An aspartate near the end of a helix lay at the centre of this site, with a lysine beside it and a short loop just beyond. The target was an Hpt domain-containing protein from an unclassified Anaerocolumna, and the binder an antibody Fv. All structures and binding effects described here were computed, and none was measured.

Target sequence: MDEIIVDIYSFRKDAGLDYDTLKELYFIFAEEIIQEKNEINTYLEQNKAEELLPVVHKMKGIASSYRTPVILEIAVGLESKLKNKDFDTLEPVINQLNKAIAQVADAIALYFQN

Starting design: VH: QVQLQQPGTDLVKPGASVKLSCKASGYDFTYEIMHWVKQRPGQGLEWIGNILPYKDLINQNEKFKNKATLTVDKSSSTAYMHLSSLTSEDSAVYYCAITVYYNEYWGQGTTLTVSS VL: DIVMTQSQKFMSTSVGDRVSVTCKASQNIGSYLAWYQQKPGQSPKALIYSASTRYSGVPDRFTGSGSGTDFTLTISDVQSEDLTEYFCEQHYNLPFTFGGGTKLEIK

Predicted complex (target, then binder):
Amino acid sequence: MDEIIVDIYSFRKDAGLDYDTLKELYFIFAEEIIQEKNEINTYLEQNKAEELLPVVHKMKGIASSYRTPVILEIAVGLESKLKNKDFDTLEPVINQLNKAIAQVADAIALYFQN
Amino acid sequence: QVQLQQPGTDLVKPGASVKLSCKASGYDFTYEIMHWVKQRPGQGLEWIGNILPYKDLINQNEKFKNKATLTVDKSSSTAYMHLSSLTSEDSAVYYCAITVYYNEYWGQGTTLTVSS
Amino acid sequence: DIVMTQSQKFMSTSVGDRVSVTCKASQNIGSYLAWYQQKPGQSPKALIYSASTRYSGVPDRFTGSGSGTDFTLTISDVQSEDLTEYFCEQHYNLPFTFGGGTKLEIK
């Protein structure tokens, strides 16, 4: 079975929100994770790897809340590397994260266009 | 390991208020929706409401809007439910519950007794 | 509010049997239905979500089926620990609501 990109059913089931409110929250979420991605890339370009942990921790939390396992799995791994100060292997993982964020943003847009 | 800790019992007088607690551990409390459920003896289960701490997003059963107030303390990973103007109909077991990625966890419940 | 009706409060069965617990919604709820088990003195335990999907660790003998308004929890090869109470819950619209429960007891 293919990896679950975003599980909107699971979030709706717990929250009980109507379609319009759900759509609004997911679009805000998409904007938020893109902003955090840009922040991560900026810190990496500036060689400020130690500043990544709070951003990655937040991204992990909101990915869990919005039921986006593809981002969550990568963010968990990235957080572990940062806590262990394993800074030499960040770029491949951050590249995976960037791809996952694009996939999630596309899935959200597709889900709510109908 | 996910745990939701609730006090086992509370005894209160009619007309008083009580603040029931649910202390969470083993997951990131801020980012998961928590539910509150009432169960009276011999009665079914009633959903009271839920709260997402990250957004302070609260939904409540209209039946409980003037009875229950849901809050959280993120720093202690504790959810609270304040029940006001207590009557014998409020005597029940009150559960907190969460879902963390396809797993559902319930507290053991607090048995509230409202008695003169 | 959406009313969830479990028409049988008690059902008699035997270990090894197949038993079905029914739940009817007062309106179409799609597949937004969960099943719970509750043993005396314990909190509810979630068995099924999305009408037919088992939670992790739930034995294969528990099967959920149905959509729309009519739902069934089937227990094949009933075990002694299954002789307890079952509730359905709809997650379609607020407020979320539960059925009144069905107790399985020894025949």

Numbering runs sequentially along each chain rather than by an antibody scheme. Binder residues are marked heavy or light, and unmarked residues belong to the target. The central aspartate, Asp14, was enclosed by heavy Ile33, heavy His35, heavy Asn50 and light Phe96. Each step was compared with the working design, the best so far.

Step 1, heavy E32Q/L52W with light H91N, brought a predicted gain and became the working design. Heavy Leu52 had only grazed Ser65, whereas tryptophan spread across Phe11, Leu25, Ser65 and Tyr66, a largely hydrophobic patch suited to a broad ring. Heavy Gln32 kept the hydrogen bond to Ser64 but gave up the salt bridge to Arg67, and light Asn91 still touched Lys13 without bonding to its backbone. The added packing may have outweighed these losses, though no edit was tested alone.

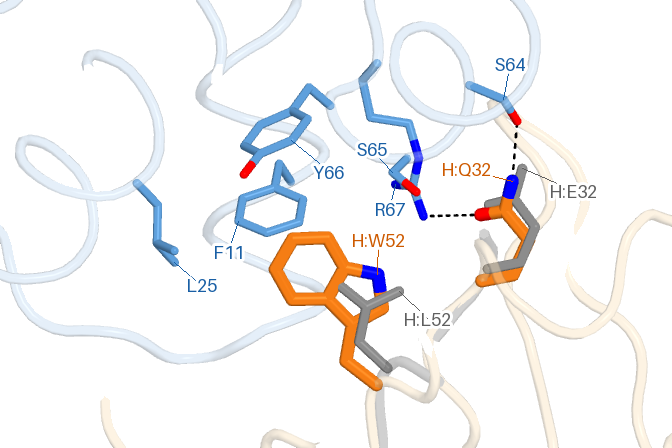
Heavy E32Q/L52W near Phe11, Leu25, Ser64, Tyr66 and Arg67, with old side chains gray, new ones orange and target residues blue. Here and below, any dashes link polar atoms that lie close in one sampled model; the discussion ignores those that don't recur across predictions.

Step 2, heavy I33L/Y54M/T99R, came out far behind in the prediction. Heavy Leu33 lost contact with Phe11, and heavy Met54 lay against Ile62, Ser65 and Tyr66 but lacked the hydroxyl that had bonded to Glu32. Heavy Arg99 gained no firm contact.

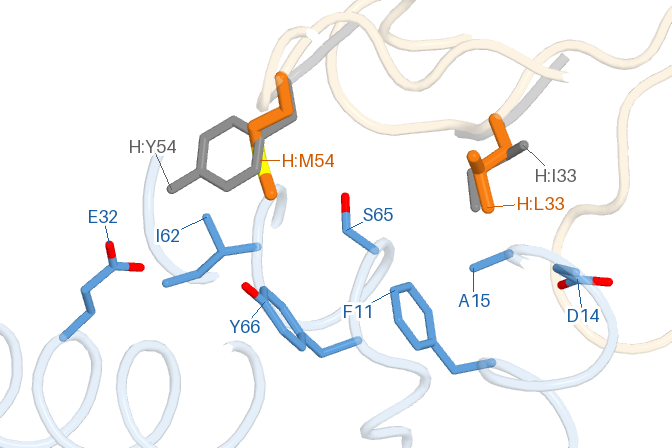
Heavy I33L/Y54M with Phe11, Asp14, Glu32 and Ile62.

In step 3, heavy I33R alone was predicted to impair binding severely. The isoleucine had fitted against Phe11, Asp14 and Ala15, while the variant could not be placed reliably. A long, charged side chain probably did not fit, despite the nearby aspartate.

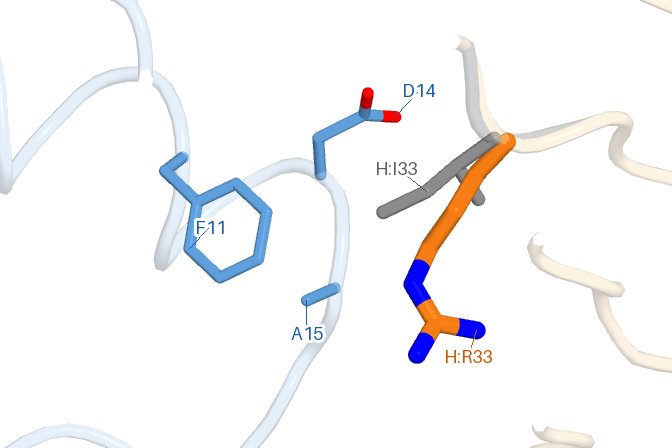
Heavy I33R overlaid on the earlier pose, beside Phe11, Asp14 and Ala15.

Predicted affinity rose with heavy T99D in step 4, and the edit was carried forward. The threonine had hardly reached Asp14 or Arg67. Aspartate formed a salt bridge with Lys13 and a backbone hydrogen bond to Arg67, and heavy Tyr101 picked up Asp7 and Ser10. The neighbouring positive charges apparently more than offset the closeness of Asp14.

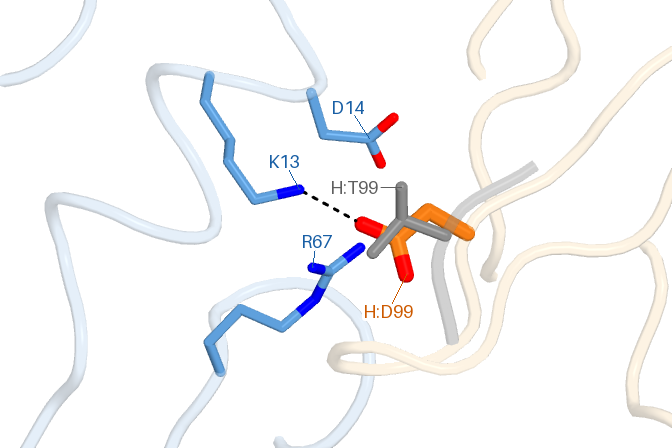
Heavy T99D among Lys13, Asp14 and Arg67.

Step 5 combined heavy Y54F with light Y32R/Y55Q and ranked far worse. Heavy Phe54 lost the hold on Glu32, Lys58 and Ile62. Light Arg32 paired with Asp7 but left Arg12 and Lys13, and light Gln55 made no lasting contact. The pose moved, breaking the salt bridge of heavy Asp99.

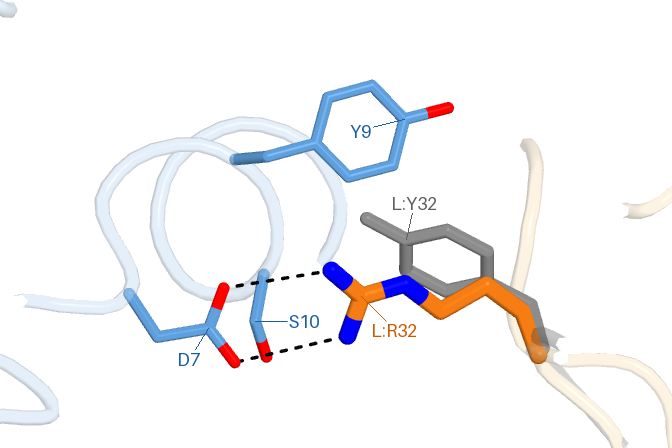
Light Y32R near Asp7, Tyr9 and Ser10, with the old binder overlaid on the new pose.

Heavy D28W/Y54S with light L94I gave a large predicted loss in step 6. Heavy Trp28 traded a hydrogen bond to His57 for packing against His57 and Lys58. Heavy Ser54 kept a hydroxyl but seemed too short to reach Glu32, and light Ile94 drew back from Gly16.

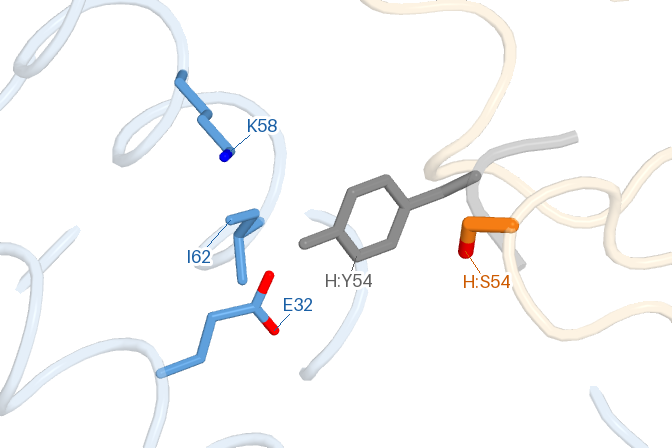
Heavy Y54S with Glu32, Lys58 and Ile62.

Step 7, heavy Q32R, ranked worse. Arginine kept the hydrogen bond to Ser64 and added one to its backbone, but brought positive charge close to Arg67. Repulsion may explain the result, along with heavy Asp99 losing its bond to Arg67.

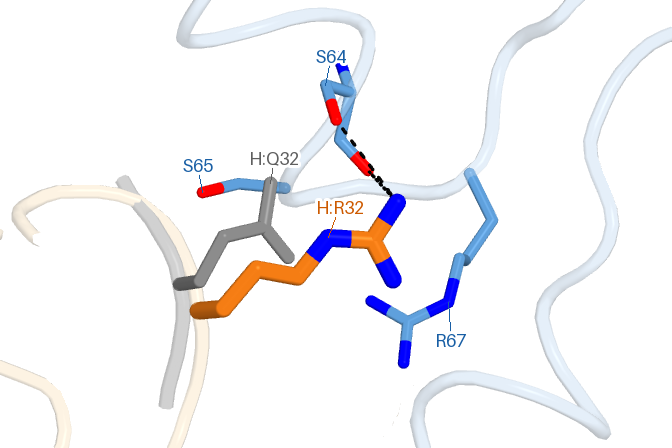
Heavy Q32R beside Ser64, Ser65 and Arg67.

Predicted affinity fell sharply with light F96L in step 8. The ring had rested on Asp14 and Gly16, whereas leucine only brushed Gly16. Hydrogen bonds from heavy His35 to Asp14 and heavy Asn50 to Ala15 also went, suggesting that the ring supported the surrounding polar network.

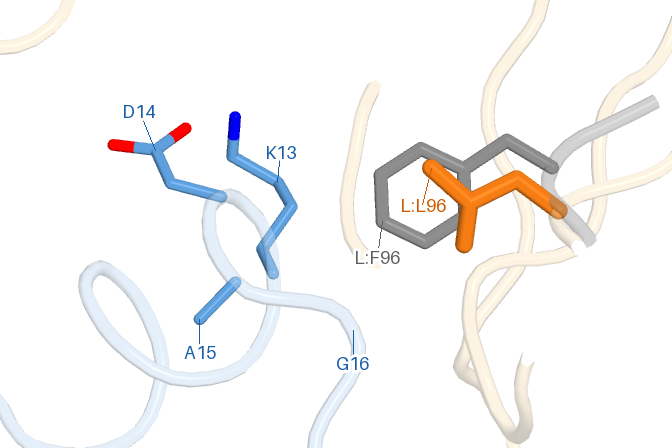
Light F96L beside Asp14, Ala15 and Gly16.

Light Y92K, in step 9, left predicted binding about level and was not adopted. Packing against Arg12 disappeared, but the hydrogen bond to it survived because it came from the binder's backbone. The ring evidently added little.

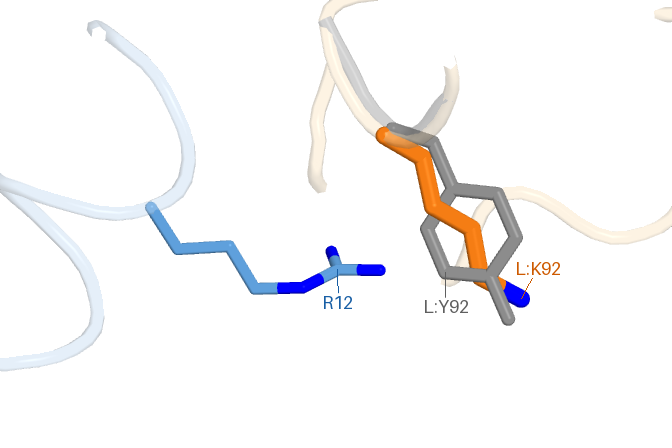
Light Y92K next to Arg12.

Step 10, heavy D28E/L57E with light Y92R, came out behind in the prediction. Heavy Glu28 exchanged His57 for a salt bridge with Lys60, while heavy Glu57 abandoned the hydrophobic contact with Leu17. Light Arg92 kept the backbone bond but set its charge beside Arg12. Either of those two drawbacks could have outweighed the new bridge.

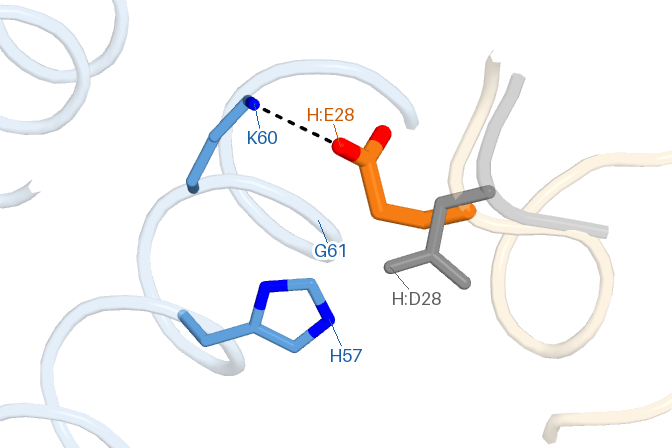
Heavy D28E with His57, Lys60 and Gly61.

Step 11 paired heavy I33H/Y101F with light Y92G, for a large predicted loss. Heavy His33 retained its neighbours and added a hydrogen bond to Asp14, and light Gly92 kept the backbone bond to Arg12. Heavy Phe101, lacking a hydroxyl, let go of Asp7 and Ser10 and lay against Arg67, Pro69 and Leu72. The cost could not be assigned to one edit.

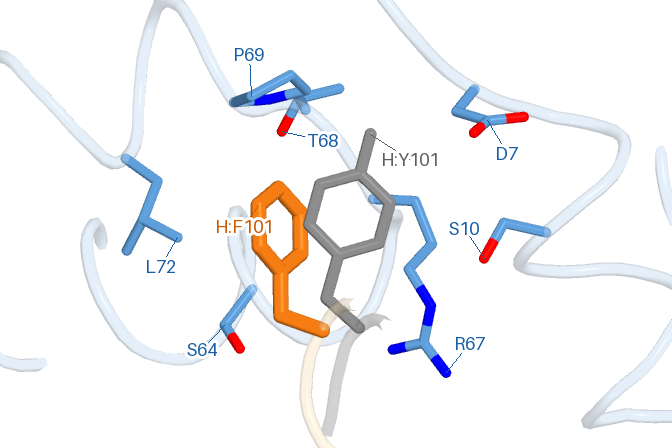
Heavy Y101F with Asp7, Ser10, Arg67, Pro69 and Leu72.

Heavy D99R with light Y32L/N91T ranked far worse in step 12. The charge reversal removed the salt bridge to Lys13, light Leu32 no longer reached Arg12, and light Thr91 scarcely met Lys13. Together the edits thinned the contacts around this basic pair.

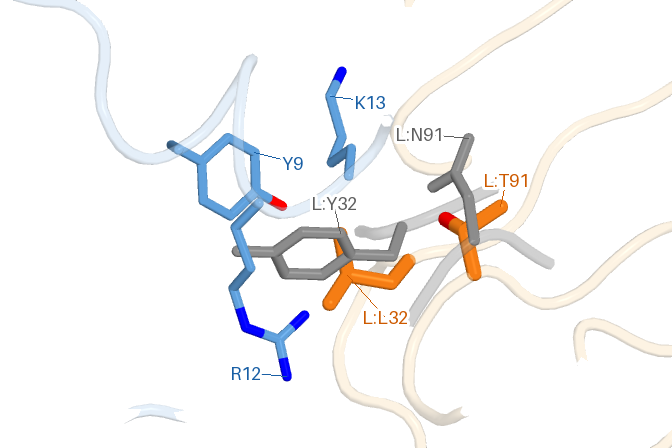
Light Y32L/N91T near Tyr9, Arg12 and Lys13.

In step 13, heavy I33A with light Y49I/N93S was predicted to impair binding greatly. No dependable pose emerged, so new contacts could not be read. Alanine may have left a gap against Phe11, and light Tyr49, a framework residue, had previously covered Lys13.

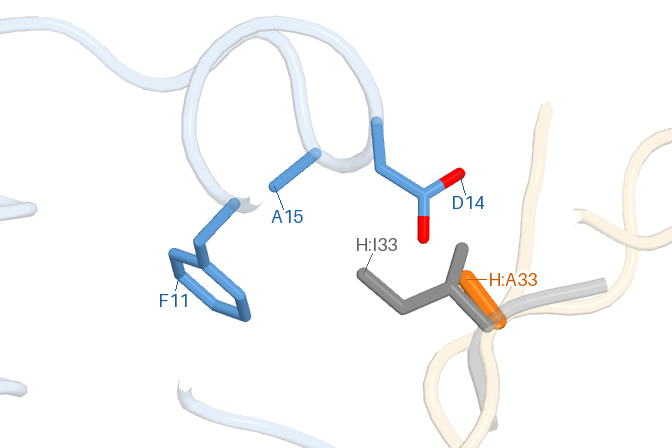
Heavy I33A overlaid on the earlier pose, near Phe11, Asp14 and Ala15.

Step 14, heavy Y102F with light Y55W/F96L, fell far behind in the prediction. Heavy Phe102 could not hydrogen-bond to Asp7 and moved from Ser10 and Lys13 toward Arg67, Pro69 and Leu72. Light Trp55 found no stable partner. Light F96L had already been costly alone, leaving the others' share uncertain.

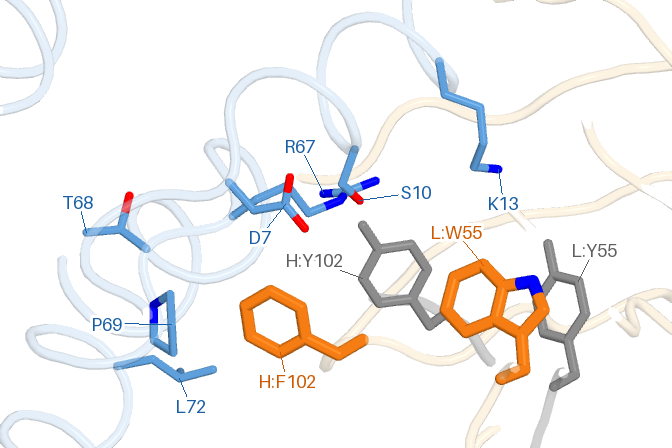
Heavy Y102F and light Y55W with Asp7, Lys13, Arg67 and Pro69.

Heavy Y102G with light Y32H/F96W produced a steep predicted loss in step 15. Glycine gave up the contacts with Asp7, Ser10 and Lys13. Light His32 bonded to Tyr9 but lost Arg12 and Lys13, and light Trp96 touched Gly16 without Asp14, so a bigger ring did not reproduce the phenylalanine's fit.

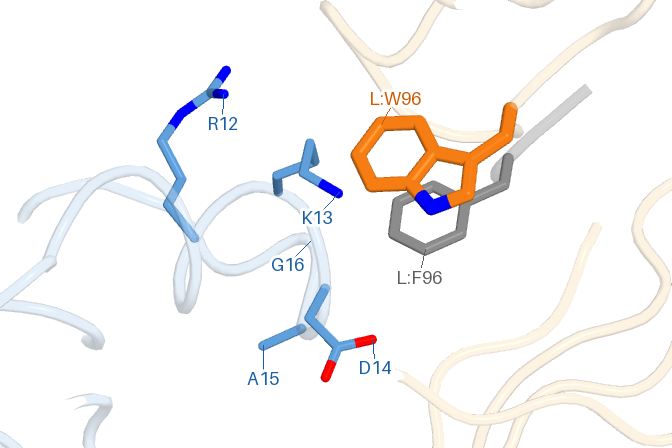
Light F96W near Lys13, Asp14 and Gly16.

With heavy Y54N/Y101L and light N93K in step 16, predicted affinity dropped a long way. Neither heavy Asn54 nor light Lys93 held the target, and heavy Leu101 only skimmed Ser64 and Leu72. Removing both tyrosines cost the bonds they had made to Glu32 and Asp7, plus their ring packing.

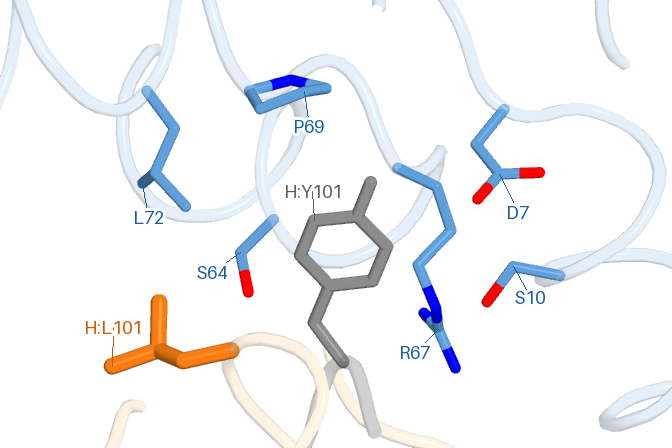
Heavy Y101L with Asp7, Ser64, Arg67 and Leu72.

Step 17, light N91R, was a predicted loss. Arginine stayed against Lys13 and added a hydrogen bond to its backbone, but heavy Tyr101 lost Asp7 and Ser10. The extra bulk may have disturbed the neighbouring heavy-chain loop.

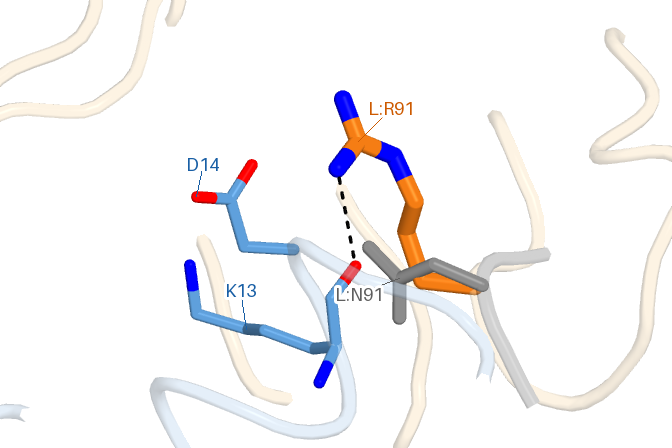
Light N91R beside Lys13 and Asp14.

Step 18, heavy D28N/L57V with light S31I, ranked far worse. Heavy Asn28 preserved the bond to His57, but the shorter heavy Val57 hardly reached Leu17. Light Ile31 lost the backbone hydrogen bond to Tyr9, and heavy Tyr101 again left Asp7. Several modest losses may have added up.

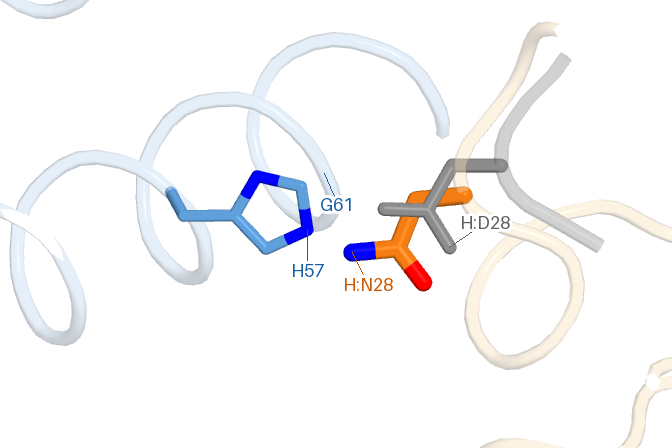
Heavy D28N near His57 and Gly61.

The best design overall came from step 4 and carried heavy E32Q/L52W/T99D with light H91N. Its predicted binding was far better than that of the start, and its interface was modelled with confidence.

Final design: VH: QVQLQQPGTDLVKPGASVKLSCKASGYDFTYQIMHWVKQRPGQGLEWIGNIWPYKDLINQNEKFKNKATLTVDKSSSTAYMHLSSLTSEDSAVYYCAIDVYYNEYWGQGTTLTVSS VL: DIVMTQSQKFMSTSVGDRVSVTCKASQNIGSYLAWYQQKPGQSPKALIYSASTRYSGVPDRFTGSGSGTDFTLTISDVQSEDLTEYFCEQNYNLPFTFGGGTKLEIK

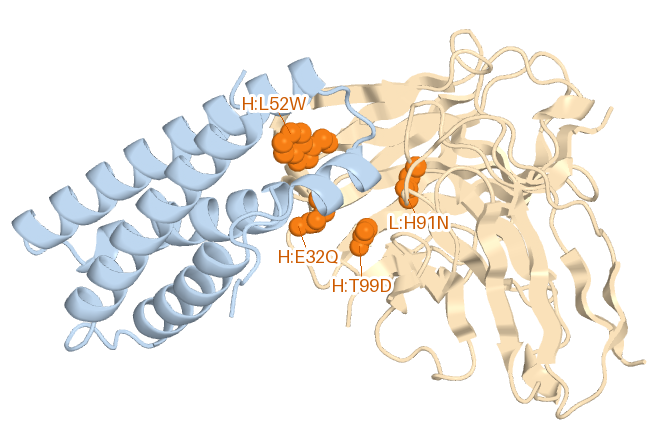
The final complex, with the target pale blue, the binder pale orange and side chains differing from the start as orange spheres.

The predictions favored a close fit around Asp14, Ala15 and Gly16, with isoleucine at heavy 33 and phenylalanine at light 96, backed by hydrogen bonds from heavy His35 and heavy Asn50. They also favored aspartate at heavy 99, facing Lys13. Single edits supported the choices at heavy 33, heavy 99 and light 96.

On evidence from combined edits, the preferred pattern included tryptophan at heavy 52 over Phe11, Leu25 and Tyr66, and leucine at heavy 57 against Leu17. It also kept tyrosines at heavy 54 for Glu32, heavy 101 and 102 for Asp7, and light 32 for Tyr9, Arg12 and Lys13. Light 92, which bonded through its backbone, tolerated lysine.

The predictions argued against arginine at heavy 32, heavy 33 or light 91, against a smaller side chain at light 96, and, less directly, against trading those tyrosines for residues lacking their reach or hydroxyl. An added hydrogen bond or salt bridge did not bring a predicted gain when established contacts were lost with it.